# Shaping a minibinder against a DUF2188 domain

A tryptophan, flanked by a glutamate and a nearby lysine, is the landmark of this binding site. It belongs to a long helix of the target, a DUF2188 domain-containing protein from Bacillota. The binder is a helical miniprotein of 85 residues.

Target sequence: MPWTEKDYPDAMKNLEEKTRNKAIEIANSLLDDDYDEPRSIAIAITQAKEWASKIKIIQANGDHQHVVPHNGQWAILREGNERVSHVYDTKEEALKKAKEMGKNENVRVIVHKKDGKIQDNLIP

Starting binder: GKTAEEKFDLVLEGNIDLAEEYKEEVSDEQMKILIDKMADDIVDTFFDVYGDYFKDNPDYSEDTIEELREEFREKALEAYEKVLD

Nothing here has been tested in an assay: all structures and effects on binding are a model's predictions.

The binder lays its first two helices along the target from Pro38 to Ile58, a stretch that includes that tryptophan, Trp51. Each step makes one edit to the best design so far and is compared with that design.

## Around the target's Arg39 and Gln47

For L10Y, the model expects binding to fall. Leu10, in the binder's first helix, rests against target Arg39 and hydrogen-bonds to it through the backbone. Tyrosine keeps both contacts and adds another hydrogen bond to the arginine, but binder Tyr80 loses its bond to target Glu50. An extra hydrogen bond, then, is no guarantee of a better design. Leucine stays.

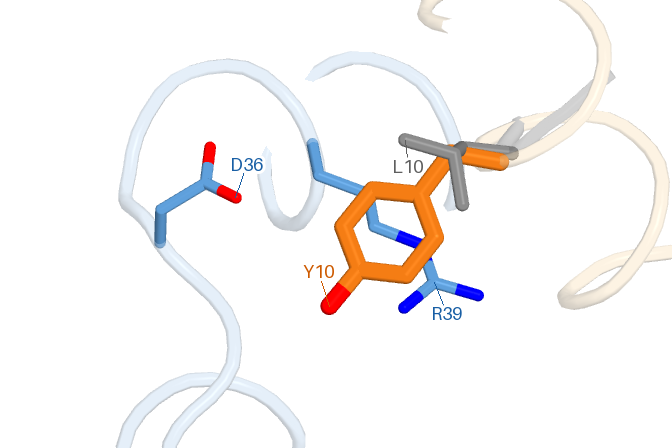
L10Y beside target Asp36 and Arg39, with the old side chain in gray, the new one in orange and the target's residues in blue. Each close-up shows one of several predicted models, with close polar atoms joined by dashes; the text follows the consensus of the predictions, so the two can differ.

L18F leaves the binder's predicted grip on the target about the same. Further along the first helix, Leu18 lies against target Gln47 and Glu50, whereas phenylalanine holds only Gln47. Binder Gly14 also loses its backbone bond to Gln47, while binder Val26 gains contact with target Lys54. The changes may roughly cancel, and the edit is not kept.

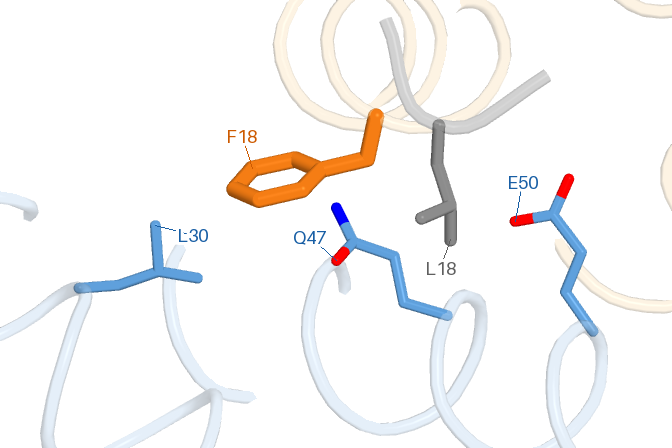
L18F with target Leu30, Gln47 and Glu50.

For Y50W, the computed call is much worse. Binder Tyr50, in the second helix, sits on target Pro38 and hydrogen-bonds to the backbone of Arg39. Tryptophan keeps the proline and reaches target Ala42, but the hydrogen bond disappears and binder Val49 comes away from target Ile41. The larger double ring probably fits this end of the site poorly, so tyrosine remains.

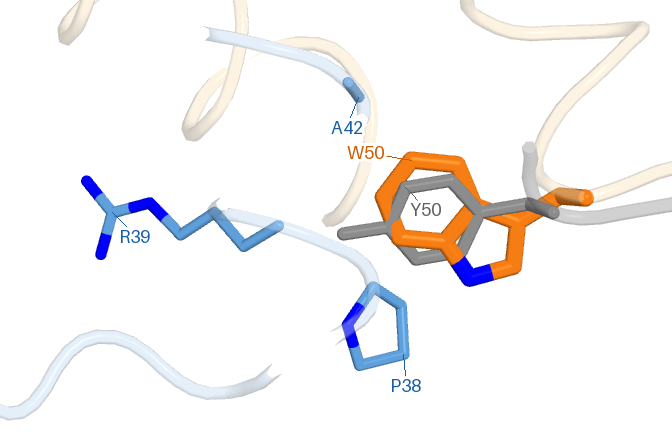
Y50W with target Pro38, Arg39 and Ala42.

Versus the best design so far, L10M is predicted to bind about equally well. Methionine, flexible and close to leucine in size, preserves both the packing and the backbone bond with target Arg39. Binder Tyr22 loses touch with target Trp51, and binder Tyr80 loses its bond to Glu50. That bond also vanishes with L10Y, so its loss alone is unlikely to explain the tyrosine's cost. The design is left as it is.

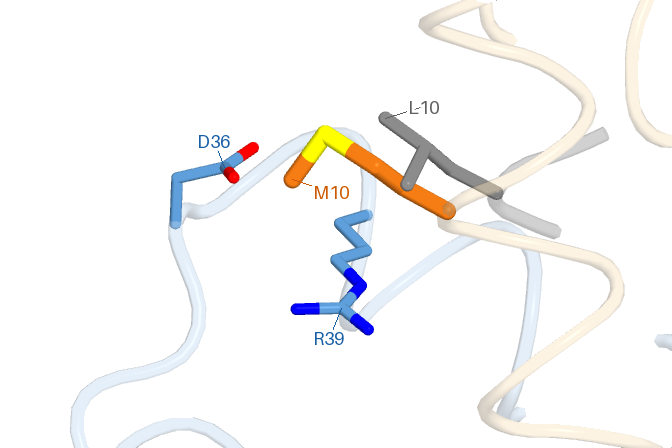
L10M with target Asp36 and Arg39.

## Along the binder's second helix

Introduce D28E and what you get is no real shift in predicted binding. Binder residue 28 makes no lasting contact with the target as either aspartate or glutamate. Lengthening the side chain by one carbon keeps its charge and finds no new partner, so the edit is set aside.

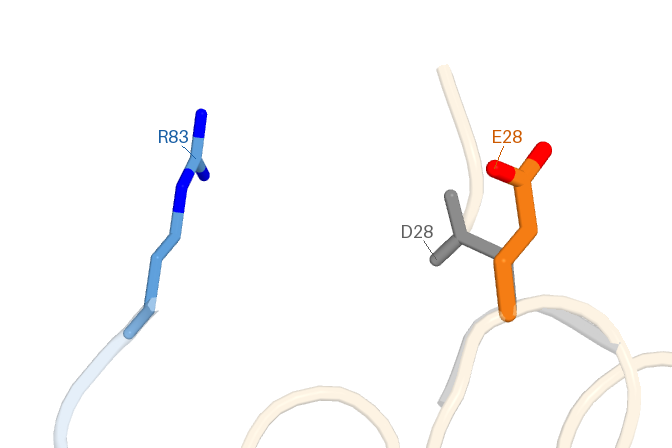
D28E with target Arg83.

For D41N, the model expects binding to hold. Binder Asp41 leans on target Lys49, and the similarly shaped asparagine does too, which suggests that the negative charge is dispensable. Elsewhere, binder Lys37 lets go of target Ser53, binder Tyr22 gains a hydrogen bond to the backbone of Trp51, and binder Lys23 comes near the like-charged target Arg83. With no net gain, aspartate stays.

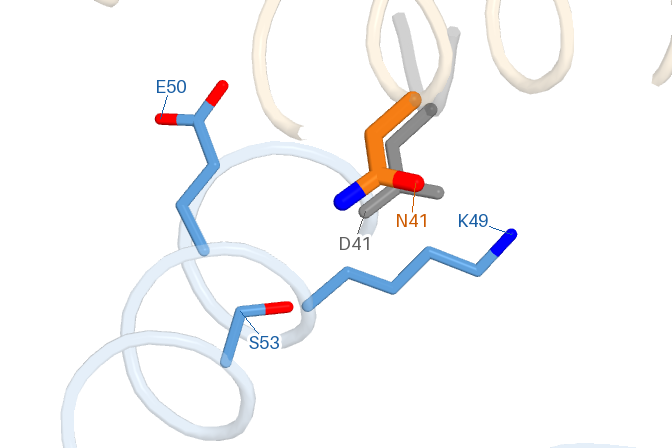
D41N with target Lys49, Glu50 and Ser53.

T45V renders the binder more potent at binding the target, by the model's estimate. Binder Thr45 lies on target Ala42 and Ile45, and valine touches the same pair. The two side chains have nearly the same shape, but valine carries a methyl where threonine has a hydroxyl. The likely benefit is that a polar group, which makes no hydrogen bond to the target, no longer presses against a nonpolar patch. T45V is carried forward.

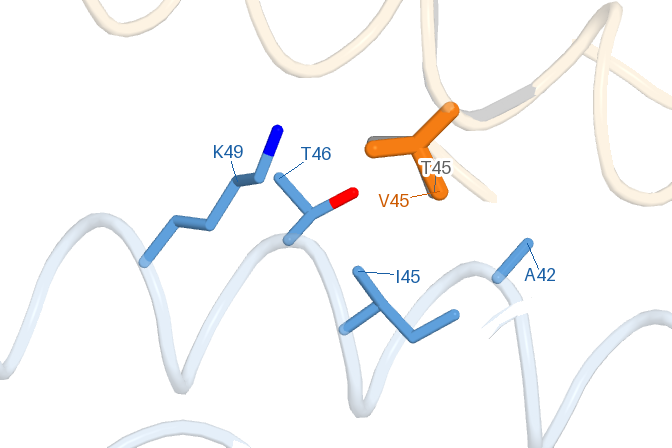
T45V with target Ala42, Ile45, Thr46 and Lys49, the old binder laid onto the new pose.

## The target's Lys54 and Lys49

For E25Y, the model's call is much worse. Glu25, at the end of the binder's first helix, forms a salt bridge with target Lys54. Tyrosine instead spreads over target Lys54, Ile58 and Glu105, with a backbone hydrogen bond to Arg78. Meanwhile, binder Gln30, Lys37 and Asp41 lose their packing against target Ile57, Ser53 and Lys49, respectively. The ring's extra contacts apparently cannot repay a lost charge pair and a loosened second helix. Glutamate is retained.

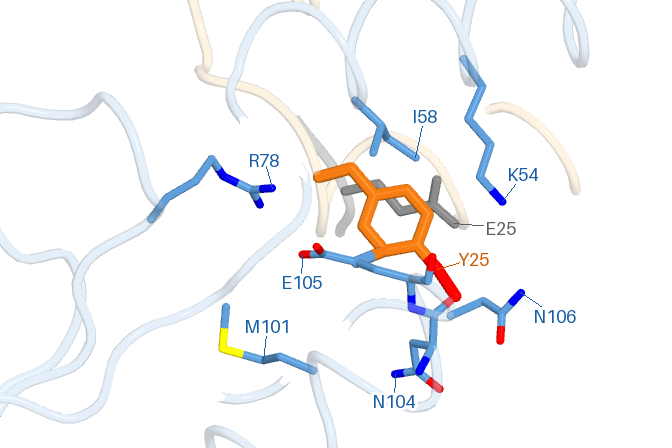
E25Y with target Lys54, Ile58, Arg78, Met101 and Glu105, the old binder laid onto the new pose.

Compared with the best design so far, D41H is predicted to bind worse. Histidine still meets target Lys49, while binder Lys37 loses its hydrogen bond and packing with target Ser53. Asparagine also removes the charge and those Ser53 contacts, yet without a penalty, so neither change explains this result well. The bulkier ring may be the problem, and the edit is dropped.

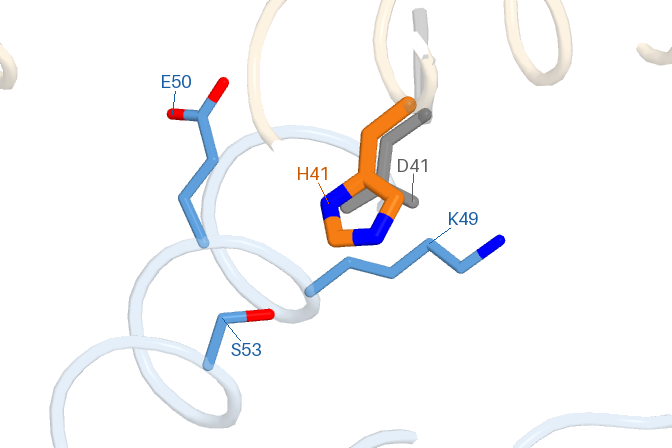
D41H with target Lys49, Glu50 and Ser53.

## The rim of the interface

Introduce L10Y into the design that now carries Val45, and what you get is a steep decline in predicted binding. Like leucine, the tyrosine packs against target Arg39 and bonds to it through the backbone, this time with no additional hydrogen bond. The contacts do not account for the drop. Still, tyrosine fares badly in both backgrounds, which suggests that its ring suits the position poorly. Leucine stays.

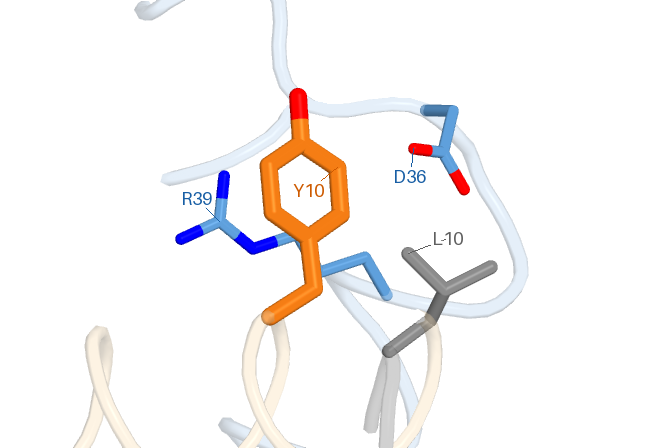
L10Y in the Val45 design, with target Asp36 and Arg39.

For I33E, the model expects binding to stay about level. Ile33, in the binder's second helix, has no steady partner on the target in this design, and neither does glutamate. The only contact lost is between binder Leu18 and target Glu50. The position seems exposed enough to accept a charge, but the edit brings no gain and is not adopted.

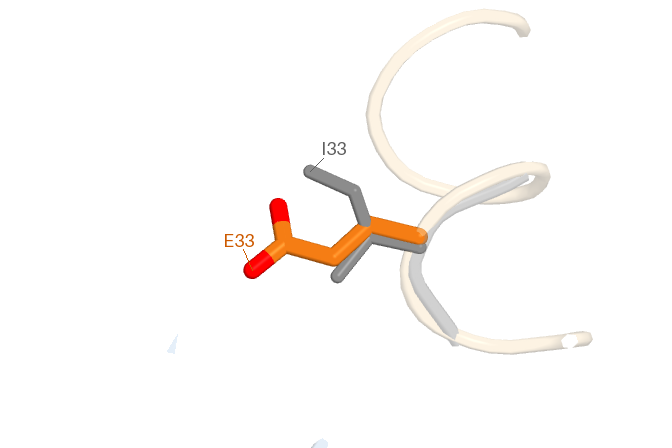
I33E, with the old binder laid onto the new pose and no target residue close enough to be drawn.

Y50F makes the binder less potent at binding the target in the prediction. Phenylalanine keeps the ring that rests on target Pro38 but lacks the hydroxyl, and the hydrogen bond to the backbone of target Arg39 goes with it. Since tryptophan also loses this bond and does poorly, a reasonable inference is that the position favors a single ring with a polar tip. Binder Tyr50 is kept.

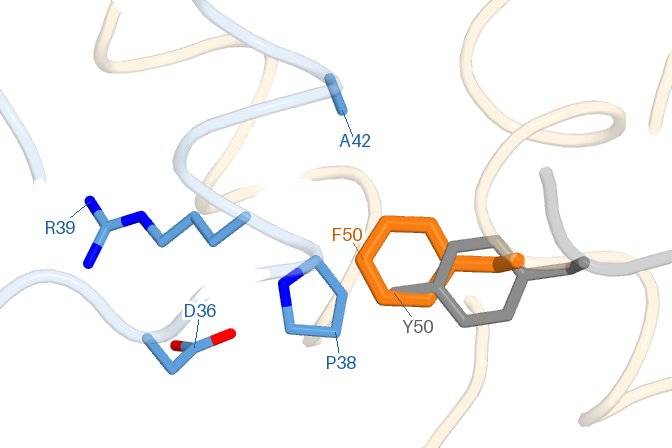
Y50F with target Asp36, Pro38, Arg39 and Ala42.

## Around the target's Trp51 and Ile57

For Y22E, the computed call is much worse. Tyr22, in the binder's first helix, nestles against target Glu50, Trp51 and Lys54. Glutamate keeps no stable contact with the target, and the binder adopts a different pose. The edit removes a broad aromatic surface and puts a negative charge where it could face target Glu50, and either might unseat the helix. It is discarded.

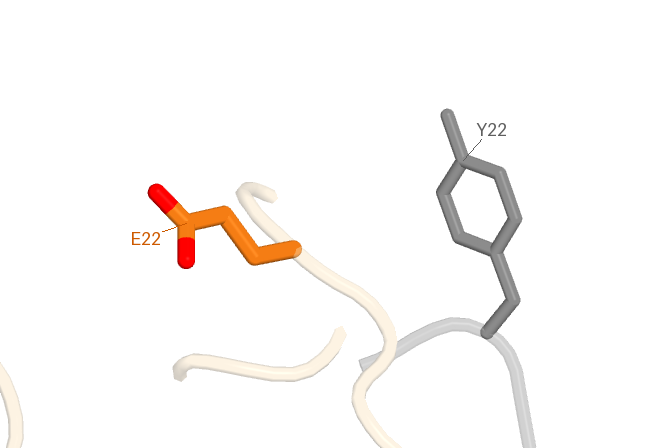
Y22E, with the old binder laid onto the new pose and no target residue close enough to be drawn.

Against the best design so far, V26M is predicted to bind better. Val26, in the loop between the binder's first two helices, touches target Ile58, while the longer methionine lies against Lys54 and Ile57. Its flexible, nonpolar chain plausibly fits well between the lysine's hydrocarbon stem and the isoleucine.

Contacts shift further away too. Binder Asn15 gains hydrogen bonds to target Glu50 and to both the side chain and backbone of Thr46. In exchange, binder Leu10 and Gly14 lose their backbone bonds to target Arg39 and Gln47, and binder Val45 leaves Ala42. The benefit may therefore come partly from a resettling of the first helix. V26M is carried forward alongside T45V.

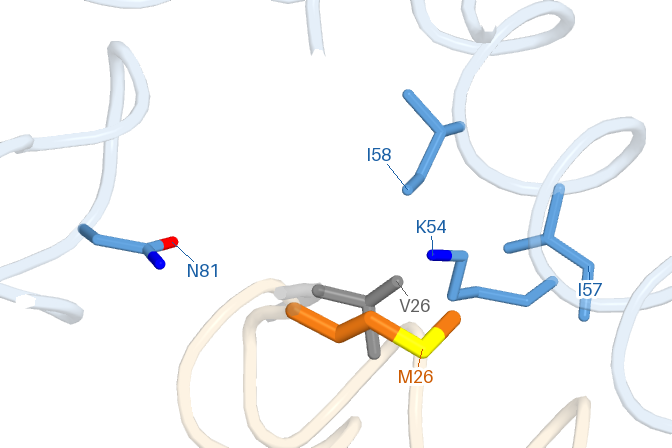
V26M with target Lys54, Ile57, Ile58 and Asn81, the old binder laid onto the new pose.

Introduce Y22F and what you get is a decline in predicted binding. Phenylalanine meets the same target residues as tyrosine: Glu50, Trp51 and Lys54. However, binder Asn15 loses its bonds to target Thr46, and binder Val11 leaves Ile43. Binder Leu10 and Gly14 recover their backbone bonds, and binder Glu13 forms a salt bridge with target Arg39. The tyrosine hydroxyl has no steady hydrogen bond to the target in this design, so its contribution may be indirect, perhaps in helping to position the helix. Tyrosine stays.

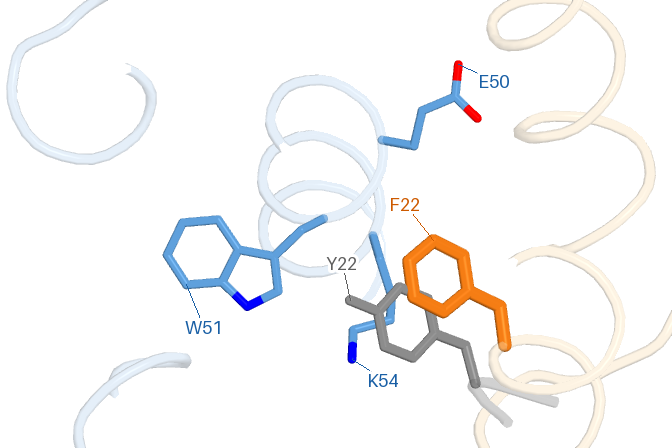
Y22F with target Glu50, Trp51 and Lys54.

## The target's Ser53, Arg39 and Arg78

For K37I, the model expects binding to hold. Lys37, in the binder's second helix, packs against target Ser53 and hydrogen-bonds to it, whereas isoleucine only grazes Ser53 and Ile57. Nearby, binder Glu25 settles against target Lys54 and moves away from the like-charged Glu105, giving up its backbone bond to Arg78. As with D41N, the bond to Ser53 appears expendable. The edit is not kept.

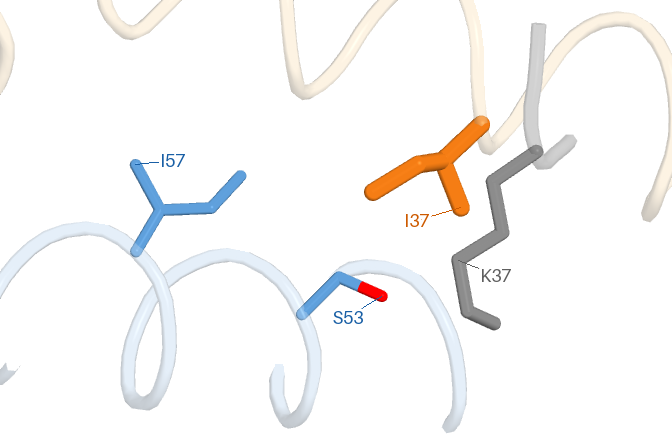
K37I with target Ser53 and Ile57.

L10I leaves the binder neither more nor less potent in the prediction. Isoleucine rests on target Arg39 just as leucine does. Binder Val11 trades target Ile43 for Thr46, and binder Asn15 loses its bonds to Glu50 and the Thr46 backbone, at no evident cost. Together with methionine and tyrosine, this suggests that position 10 accepts medium-sized nonpolar chains more readily than a bulky ring. Leucine remains.

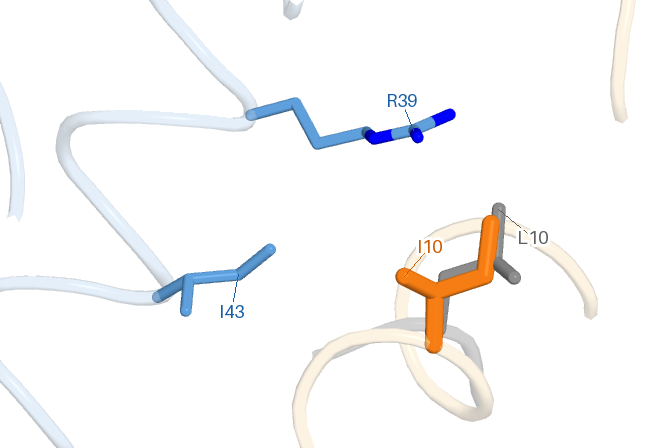
L10I with target Arg39 and Ile43.

For E25I, the model's call is much worse. In this design, binder Glu25 forms a salt bridge with target Lys54, bonds through its backbone to Arg78 and touches Met101, although it also sits near the negative Glu105. Isoleucine merely brushes target Lys54, Ile58, Arg78 and Glu105. Along the first helix, the same contacts come and go as with Y22F, including the loss of binder Asn15's bonds to target Thr46. Both uncharged replacements at position 25 fare very badly, which points to the salt bridge as their shared loss. Glutamate is retained.

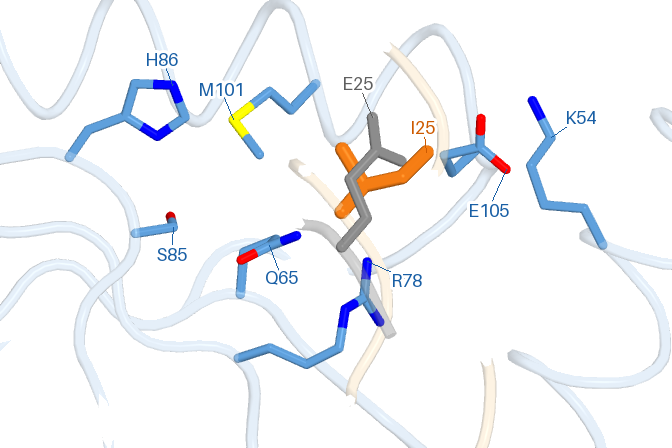
E25I with target Lys54, Arg78, Met101 and Glu105.

## What this target wants from a binder

The best design overall is T45V+V26M. It is predicted to bind far better than the starting binder, and its modelled interface is a confident one.

Final binder: GKTAEEKFDLVLEGNIDLAEEYKEEMSDEQMKILIDKMADDIVDVFFDVYGDYFKDNPDYSEDTIEELREEFREKALEAYEKVLD

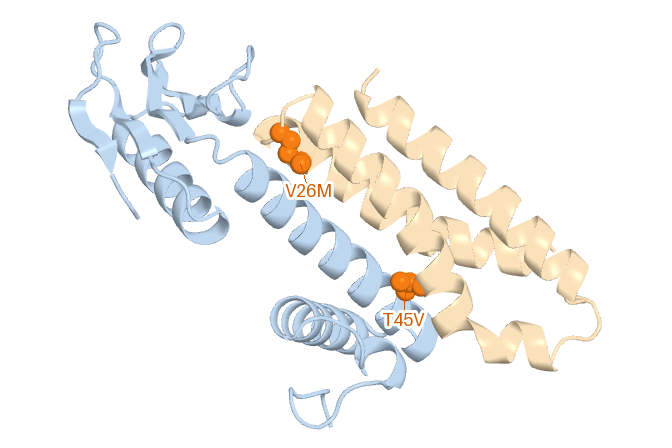
The whole final complex, with the target in pale blue, the binder in pale orange and the side chains that differ from the start as orange spheres.

Around the target's Trp51 and Lys54, the predictions favor three binder residues: tyrosine at 22 to cover Glu50, Trp51 and Lys54, glutamate at 25 to pair with Lys54, and methionine at 26 to reach Lys54 and Ile57. Toward the other end of the site, they favor nonpolar valine at binder position 45, against target Ile45, and tyrosine at 50, on target Pro38. Tyrosine is preferred to phenylalanine at both 22 and 50, although neither hydroxyl holds a steady hydrogen bond to the target in the final model.

Other binder positions are more forgiving. Position 10 accepts leucine, methionine or isoleucine, and position 41 accepts aspartate or asparagine. The replacements tried at 18, 28, 33 and 37 make little predicted difference.

The predictions argue against tyrosine at binder position 10, histidine at 41, tryptophan at 50, glutamate at 22, and swapping the charge at 25 for a hydrophobic side chain. On this surface, they reward a good match in size and polarity more than simply touching more of the target.